How do you grip a surface where greasy side chains sit among acidic groups and stretches of glycine-rich backbone? Burying the nonpolar parts is favorable, but any polar group buried along with them loses its water and needs a new partner. That is the problem posed by our target, an APCDD1 domain-containing protein from a Deltaproteobacteria bacterium.

Here is the target sequence: MNIRLAALIPFTFACGPKDAPVESAADSDAAPAALTGAELAGRWASGGCEAYDDGQGGKSYLTRDFTLTADTWTLDLGIFGDEACSYALFTVEITGPYTLGGLSQIVPGATEGDFAFGTIVWTAKDQGLADTFTGAGCGANAWEVDVPQDVSATGCIGVAHPIAECPTDHDVVALSNGQLFFGERITNMCEVDGRPKALGPFGLDPR

And here is our starting binder, a nanobody: DVQLQASGGGSVQAGGSLRLSCVASQNLSKFDYMGWYRQVPGSQRERVALIILVFRNEAGSVEGRFTISRDNAKNSIYLQMNNLKPEDSAVYYCRAYGTTDYWGQGTQVTVSS

Predicted complex (target, then binder):
Amino acid sequence: MNIRLAALIPFTFACGPKDAPVESAADSDAAPAALTGAELAGRWASGGCEAYDDGQGGKSYLTRDFTLTADTWTLDLGIFGDEACSYALFTVEITGPYTLGGLSQIVPGATEGDFAFGTIVWTAKDQGLADTFTGAGCGANAWEVDVPQDVSATGCIGVAHPIAECPTDHDVVALSNGQLFFGERITNMCEVDGRPKALGPFGLDPR
Amino acid sequence: DVQLQASGGGSVQAGGSLRLSCVASQNLSKFDYMGWYRQVPGSQRERVALIILVFRNEAGSVEGRFTISRDNAKNSIYLQMNNLKPEDSAVYYCRAYGTTDYWGQGTQVTVSS
């Protein structure tokens, strides 16, 4: 079954964006309309090392660096073994087009977004992991540390799916307190009915 | 200086279940990834299941039948193997990797038709 980067256990801050009303048409401070690509265009990056816990003793540490135009997205994702994000295990670069829909009916103040996968490229930063990716048949098969591999056709270890099997990440986006939020990644976002039902725990800062 | 002790293998008829255990001599939190591999004589070891940080992966040939898990309080990882097939017969090895790569001694699984 599908093991995605979204298999991480989310940490939701209780006092977060839930106070941003979506549809107060009678309020003089009218709720924001759905976001546009022009509003998202720019660079958005993690404020620091983002820690995730699976509730079973597994921990991961991520950095996210998005470059958005009005209709394309690029993600540079760092995956680390330590809470300072100093020991990289592998990195991910994803590029593709995206489209925005209307306001989410489930997540107040969020806009639905479909982020299509154009290419998915991984780079191993650890030799044991390079050997593991080679043995798993990811990409071109012969992994070396610091040598990028295109995993678009193969996926890798169920963390990246072949693009043909999951062409689009069905997400939500919101701007709150000057930060960009994506949806929490606990459902199968390859499917429309897997679109997130809450914002993720970490906002991205404009760069 | 890290030791991994694999156990839980044995003989079982097709359709049966086994649970493999791997006990580490040190705290599992020190490892970036852990997993189960298997080897049939004359072949290279092949991946069965991994835990990388919070990510879990089971190989396609065992997807839906095998589940990897961990219990940090017991310094153990597990492989729950359901609906076993004769082609699952192999020696199963646990692995833990941080700065150094450690392997268990292996445990034999034999599935008869």

Every structure and binding effect I describe is computed, and none is measured. Residues are numbered sequentially along each chain, without an antibody numbering scheme. Mutations are always in the binder, and each round is compared with the working design, the best so far.

We begin with Y33V, in CDR1. The tyrosine has no contacts we can trust, because the starting nanobody has no reliable placement on the target. In our computational screen, Y33V is predicted to strengthen binding greatly, and it gives us our working design. The valine rests against target L129. A compact hydrophobic group probably fits beside this helix where a large ring does not.

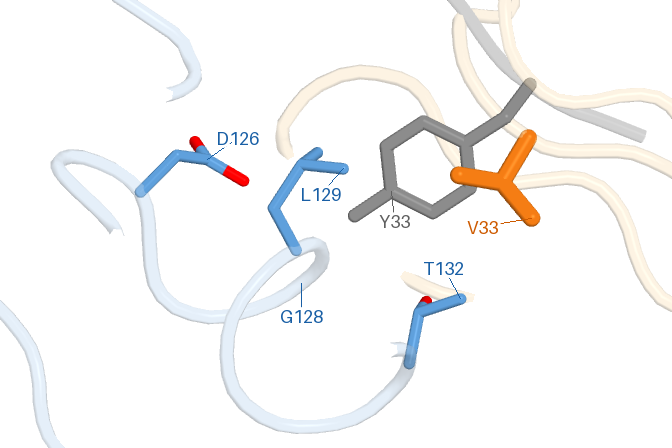
Y33V near target D126, G128, L129 and T132, with the old side chain gray, the new one orange and target residues blue. Here and below, any dashes link polar atoms that lie close in one sampled model; a bond that most other predictions lack is treated as absent in the text.

Next comes V33I+I52V. Binder V33 touches target L129, and I52, in CDR2, touches target T132 and I157. Once these mutations are made, the predicted interaction is undermined, so we keep neither. I33 now reaches T132 as well, while V52 holds only I157. Binder R47 leaves target A136, and R95 loses its hydrogen bond to the target's G128 backbone. The shifted bulk may nudge the binder off the helix, though this round cannot separate the mutations.

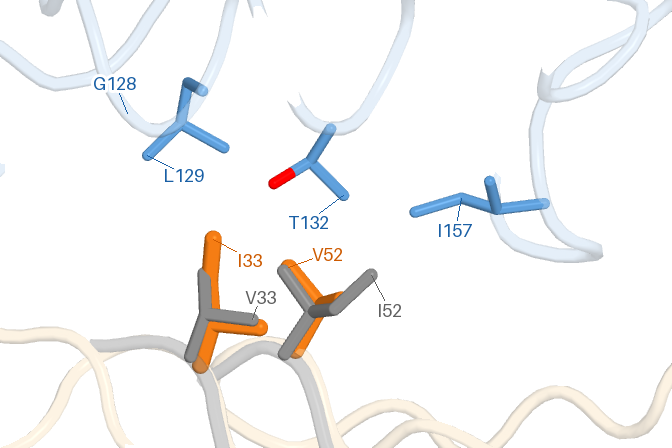
V33I+I52V beside target G128, L129, T132 and I157.

Now take L53E, where the leucine lies against target S60 and L89. If the binder is edited this way, we expect it to bind far less strongly. No credible pose remains. Pressing a carboxylate against a leucine likely costs it water and offers little in return.

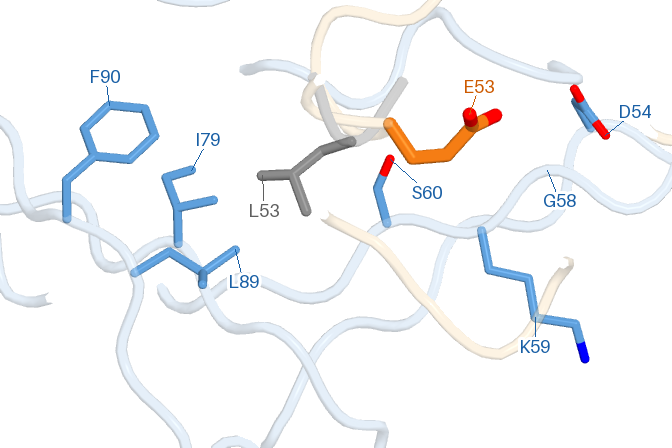
L53E with target K59, S60, I79, L89 and F90.

The following round is V33Q+N57F+R95L+Y97L. Binder V33 touches target L129, and N57 touches I157. In CDR3, R95 hydrogen-bonds to target T132 and the G128 backbone, while Y97 bonds to D126 and that same backbone and lies across D126, G128 and L129. Our computed call: far worse. The model can no longer place the binder with confidence. Removing hydrogen-bonding groups while making a hydrophobic contact polar could explain that, but we cannot single out a culprit.

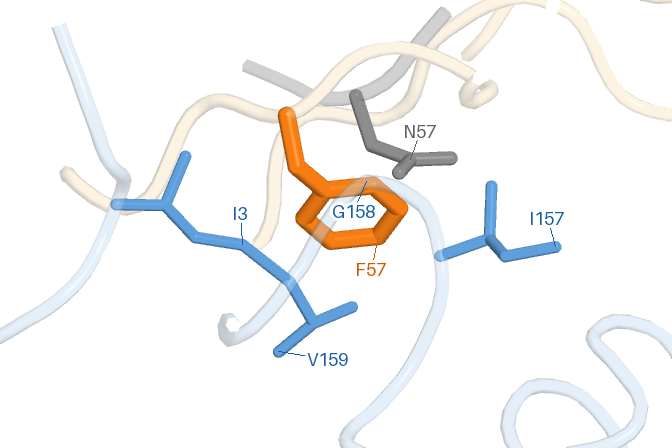
N57F near target I157, G158 and V159.

Consider I52S+R56I. Binder I52 sits on target T132 and I157, and R56 makes a salt bridge with target D54 and a hydrogen bond to Q56. Predicted binding after this pair is much weaker. Again we have no dependable pose. Each side chain plausibly now has the opposite character to the surface it faces.

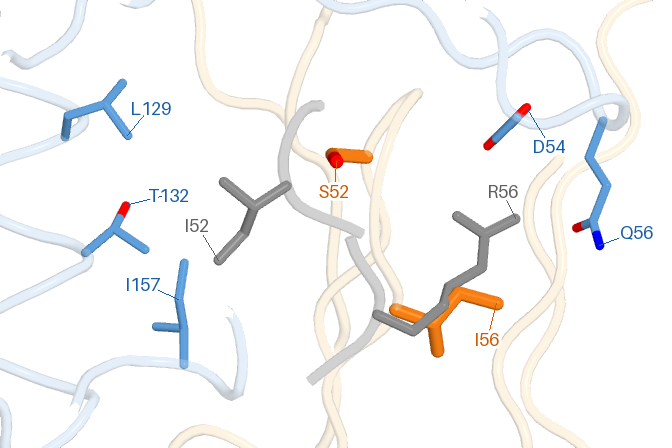
I52S+R56I laid onto the earlier design's pose, with target D54, Q56, T132 and I157.

We turn to D32Y+V54S. Binder D32 touches target L89, and V54 rests on target D54, G58, K59 and S60. What these mutations produce is tighter predicted binding, and both enter the working design. Y32 spreads over target G81, Y87 and L89. S54 hydrogen-bonds to target S60 through both backbone and side chain, and framework R70 now meets target G57. A ring should suit a hydrophobic patch, and a small hydroxyl a strand edge, but they share the credit.

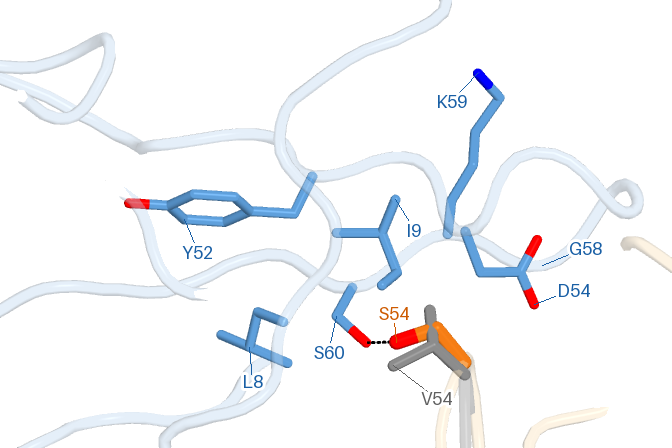
V54S beside target D54, G58, K59 and S60.

What about I52V by itself? The isoleucine now touches only target I157. In the screen, I52V is predicted to leave binding about unchanged, so the working design stays. Valine makes the same contact, and the extra carbon seems dispensable. That points toward V33I as the trouble in the earlier pair, although the background has since changed.

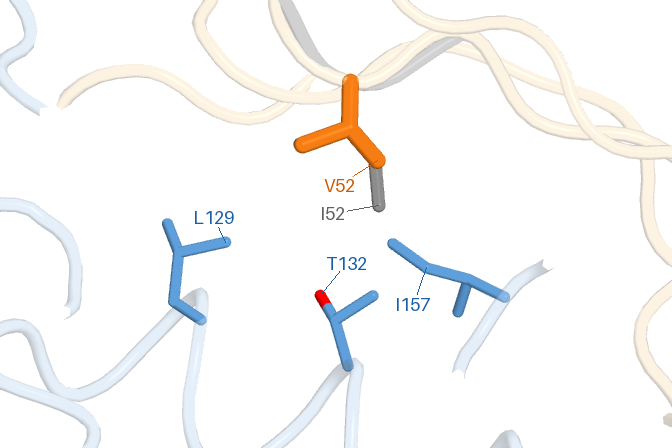
I52V with target L129, T132 and I157.

Next is F55I, where the phenylalanine contacts target L8 and V159. Once it is made, the modelled interaction is severely undermined. Isoleucine keeps V159 but misses L8. Neighboring binder S54 loses its backbone bond to target S60, and R47 comes off A136. The ring's reach apparently helps seat the whole loop.

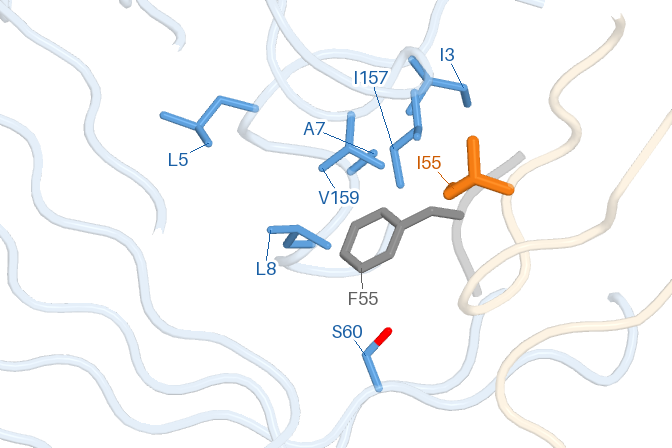
F55I among target L8, S60, I157 and V159.

One position along, we have R56T. Here the arginine hydrogen-bonds to target Q56. With this mutation, we expect the binder to hold the target far less strongly. Threonine only grazes target I157, and contacts shift elsewhere, with binder V33 trading L129 for T132. Threonine is polar, but probably too short to reach Q56.

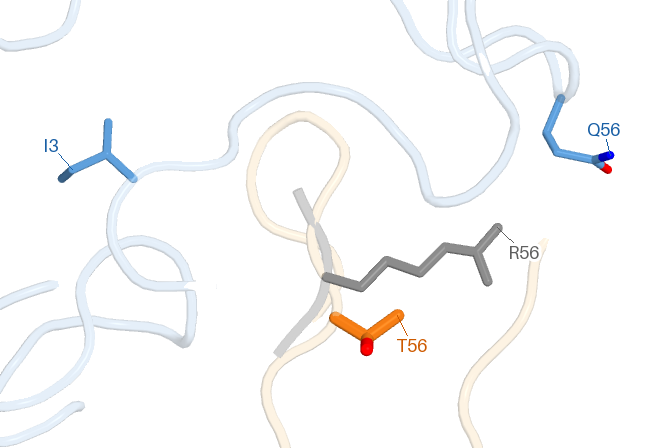
R56T with target I3 and Q56.

Then comes L53I, replacing the leucine that lies on target S60 and L89. The predicted verdict: far worse. Isoleucine keeps L89 and gains F90 but leaves S60, and binder S54 slips off target G58 and K59. A new salt bridge from binder R70 to target D54 does not compensate. Since these side chains are isomers, shape is the likely cause, with branching next to the backbone disturbing the loop.

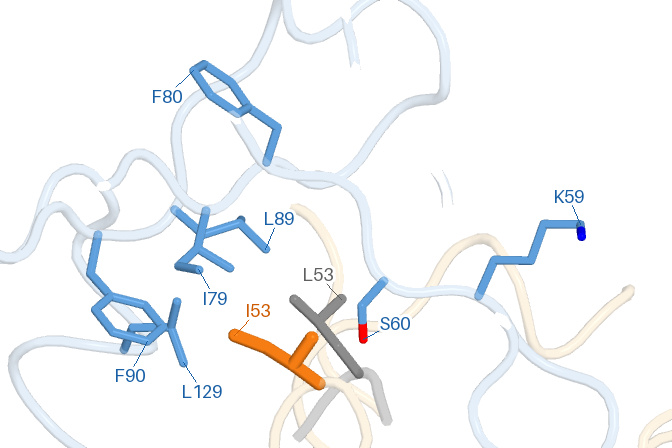
L53I with target K59, S60, L89 and F90.

Now S54R+Y97F. Binder S54 nestles against target D54, G58 and K59 and bonds to S60, while Y97 contacts and hydrogen-bonds to target D126 and G128. Computed binding after these mutations is much weaker. The binder has no convincing placement. Arginine may crowd the serine's niche, and phenylalanine lacks tyrosine's hydroxyl, so either could be responsible.

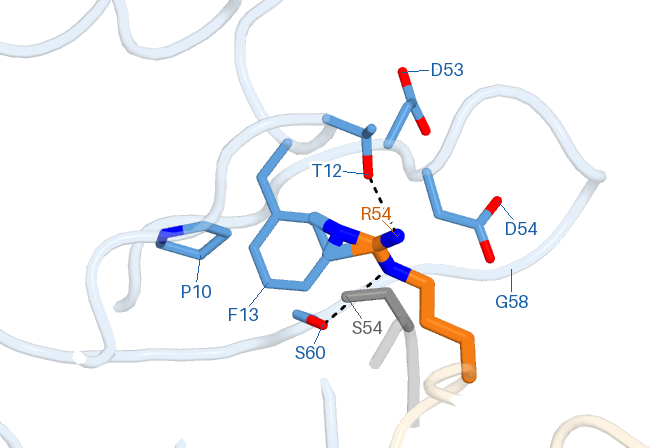
S54R near target P10, D54, G58 and S60.

Our next round is I52V+R56Y+N57D+E58Y. Binder I52 touches target I157, R56 bonds to Q56, N57 rests on I157 and bonds to its backbone, and E58 only brushes the target's M1 and N2. What this set produces is tighter modelled binding, and we carry it all forward. V52 keeps I157, and Y56 keeps the bond to Q56, so positive charge appears unnecessary there. D57 stays on I157 but bonds to the target's G158 backbone, while Y58 finds no lasting partner. Binder L53 loses target S60. Contacts so similar do not clearly explain the gain, and no mutation can claim it alone.

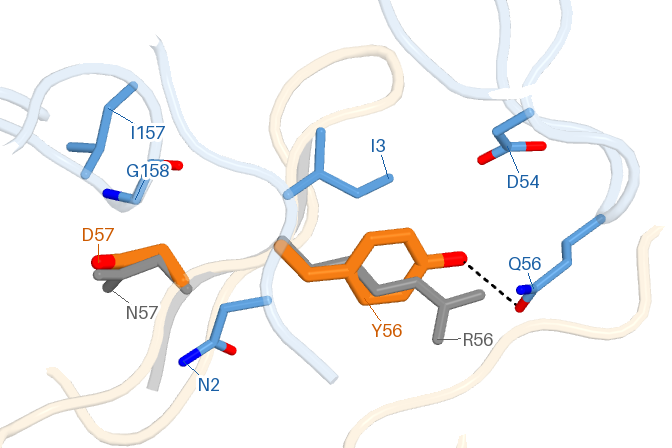
R56Y+N57D with target D54, Q56, I157 and G158.

Take D57V, at the aspartate that touches target I157 and bonds to the G158 backbone. Our screen predicts that it weakens binding greatly. Valine still touches I157 but loses the hydrogen bond, and binder Y97 comes away from target L129. Nonpolar contact alone seems insufficient here, perhaps because it leaves the target's backbone without a partner.

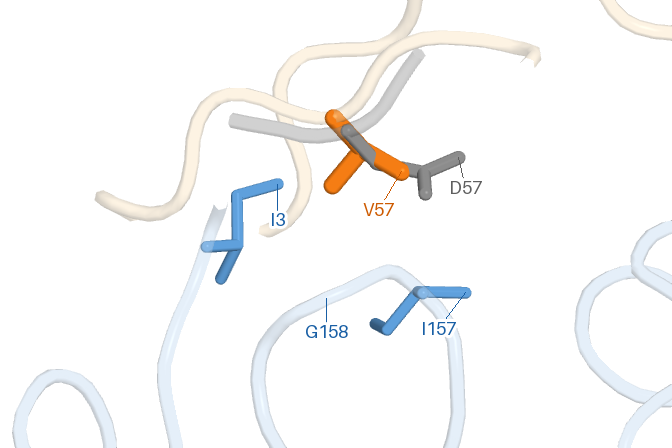
D57V beside target I3, I157 and G158.

We move to L53T+S54L+D57S+Y97F. Binder L53 rests on target L89, S54 sits by P10 and bonds to S60, D57 bonds to the G158 backbone, and Y97 bonds to D126 and G128. Once these mutations are made, the predicted interaction is badly undermined. T53 only skims its surroundings. L54 and F97 still touch the target but make no hydrogen bonds, while S57 bonds to the I157 backbone instead. The losses may add up, though we cannot apportion them.

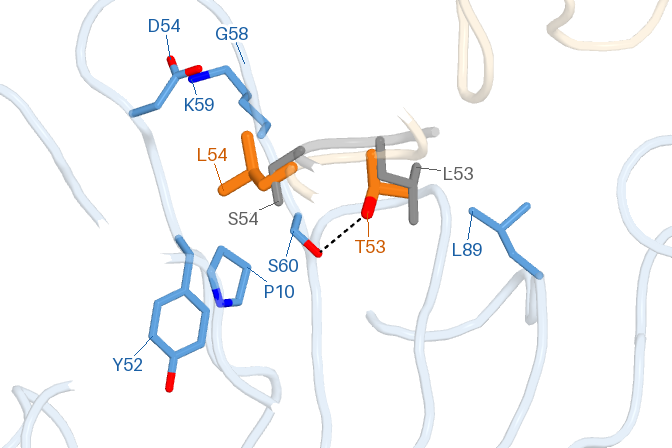
L53T+S54L with target P10, D54, K59, S60 and L89.

Now consider Y32K+S54E+Y56H+D57I. Binder Y32 covers target G81, Y87 and L89, while S54, Y56 and D57 bond to target S60, Q56 and G158, respectively. Edited this way, the binder is expected to bind far less strongly. It adopts a different pose, with K32 on target G128 and L129 and H56 bonding to target D54. E54 and I57 hardly make contact. Changing so many anchors together probably unseats the original arrangement.

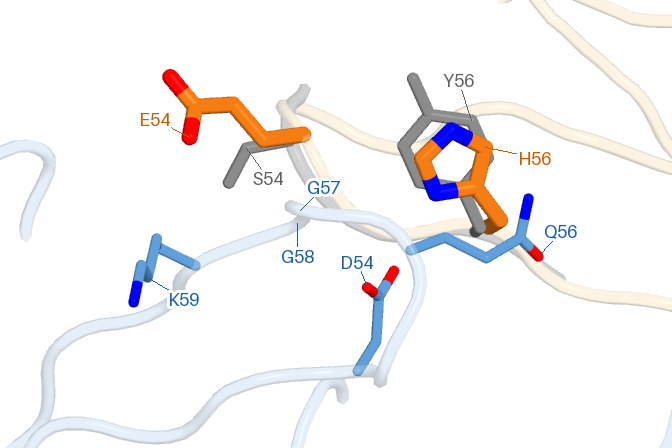
S54E+Y56H with the old binder laid onto the new pose, beside target D54, Q56, G57, G58 and K59.

The best design overall therefore carries D32Y+Y33V+I52V+V54S+R56Y+N57D+E58Y. It has a confidently modelled interface and is predicted to bind far better than the start.

Its sequence is: DVQLQASGGGSVQAGGSLRLSCVASQNLSKFYVMGWYRQVPGSQRERVALIVLSFYDYAGSVEGRFTISRDNAKNSIYLQMNNLKPEDSAVYYCRAYGTTDYWGQGTQVTVSS

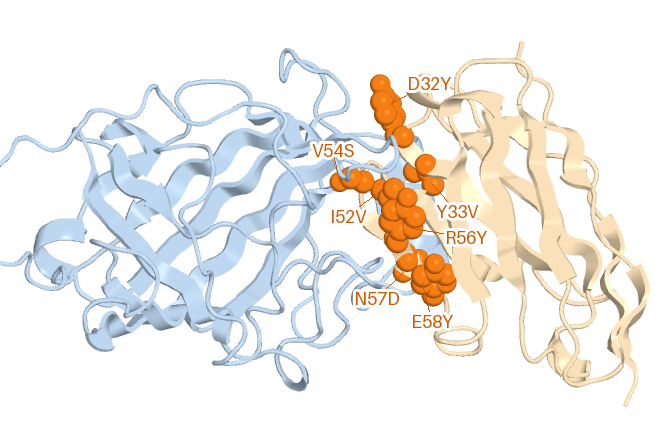
The final complex, with the target pale blue, the binder pale orange and side chains that differ from the start as orange spheres.

So what does this target want? The predictions favor hydrophobic side chains of particular shapes: a compact valine at binder position 33 against target L129, leucine at 53 against L89, and phenylalanine at 55 by V159. Position 52 accepts valine or isoleucine against I157.

Between these, they favor polar groups of suitable reach: a long hydrogen-bonding side chain at 56, arginine or tyrosine, for target Q56, and aspartate or asparagine at 57 for the backbone around I157 and G158. Tyrosine at 32 on the Y87 and L89 patch and serine at 54 against S60 are favored as a pair. Binder R95 and Y97 bond to the helix region from D126 to T132 and look worth keeping, though neither is tested alone. Binder D101 remains near the like charge of target D131, an untested possible liability.

The predictions disfavor a large ring at 33, negative charge or early branching at 53, losing the ring at 55, a short side chain at 56, a purely nonpolar one at 57 and, less certainly, bulk at 54.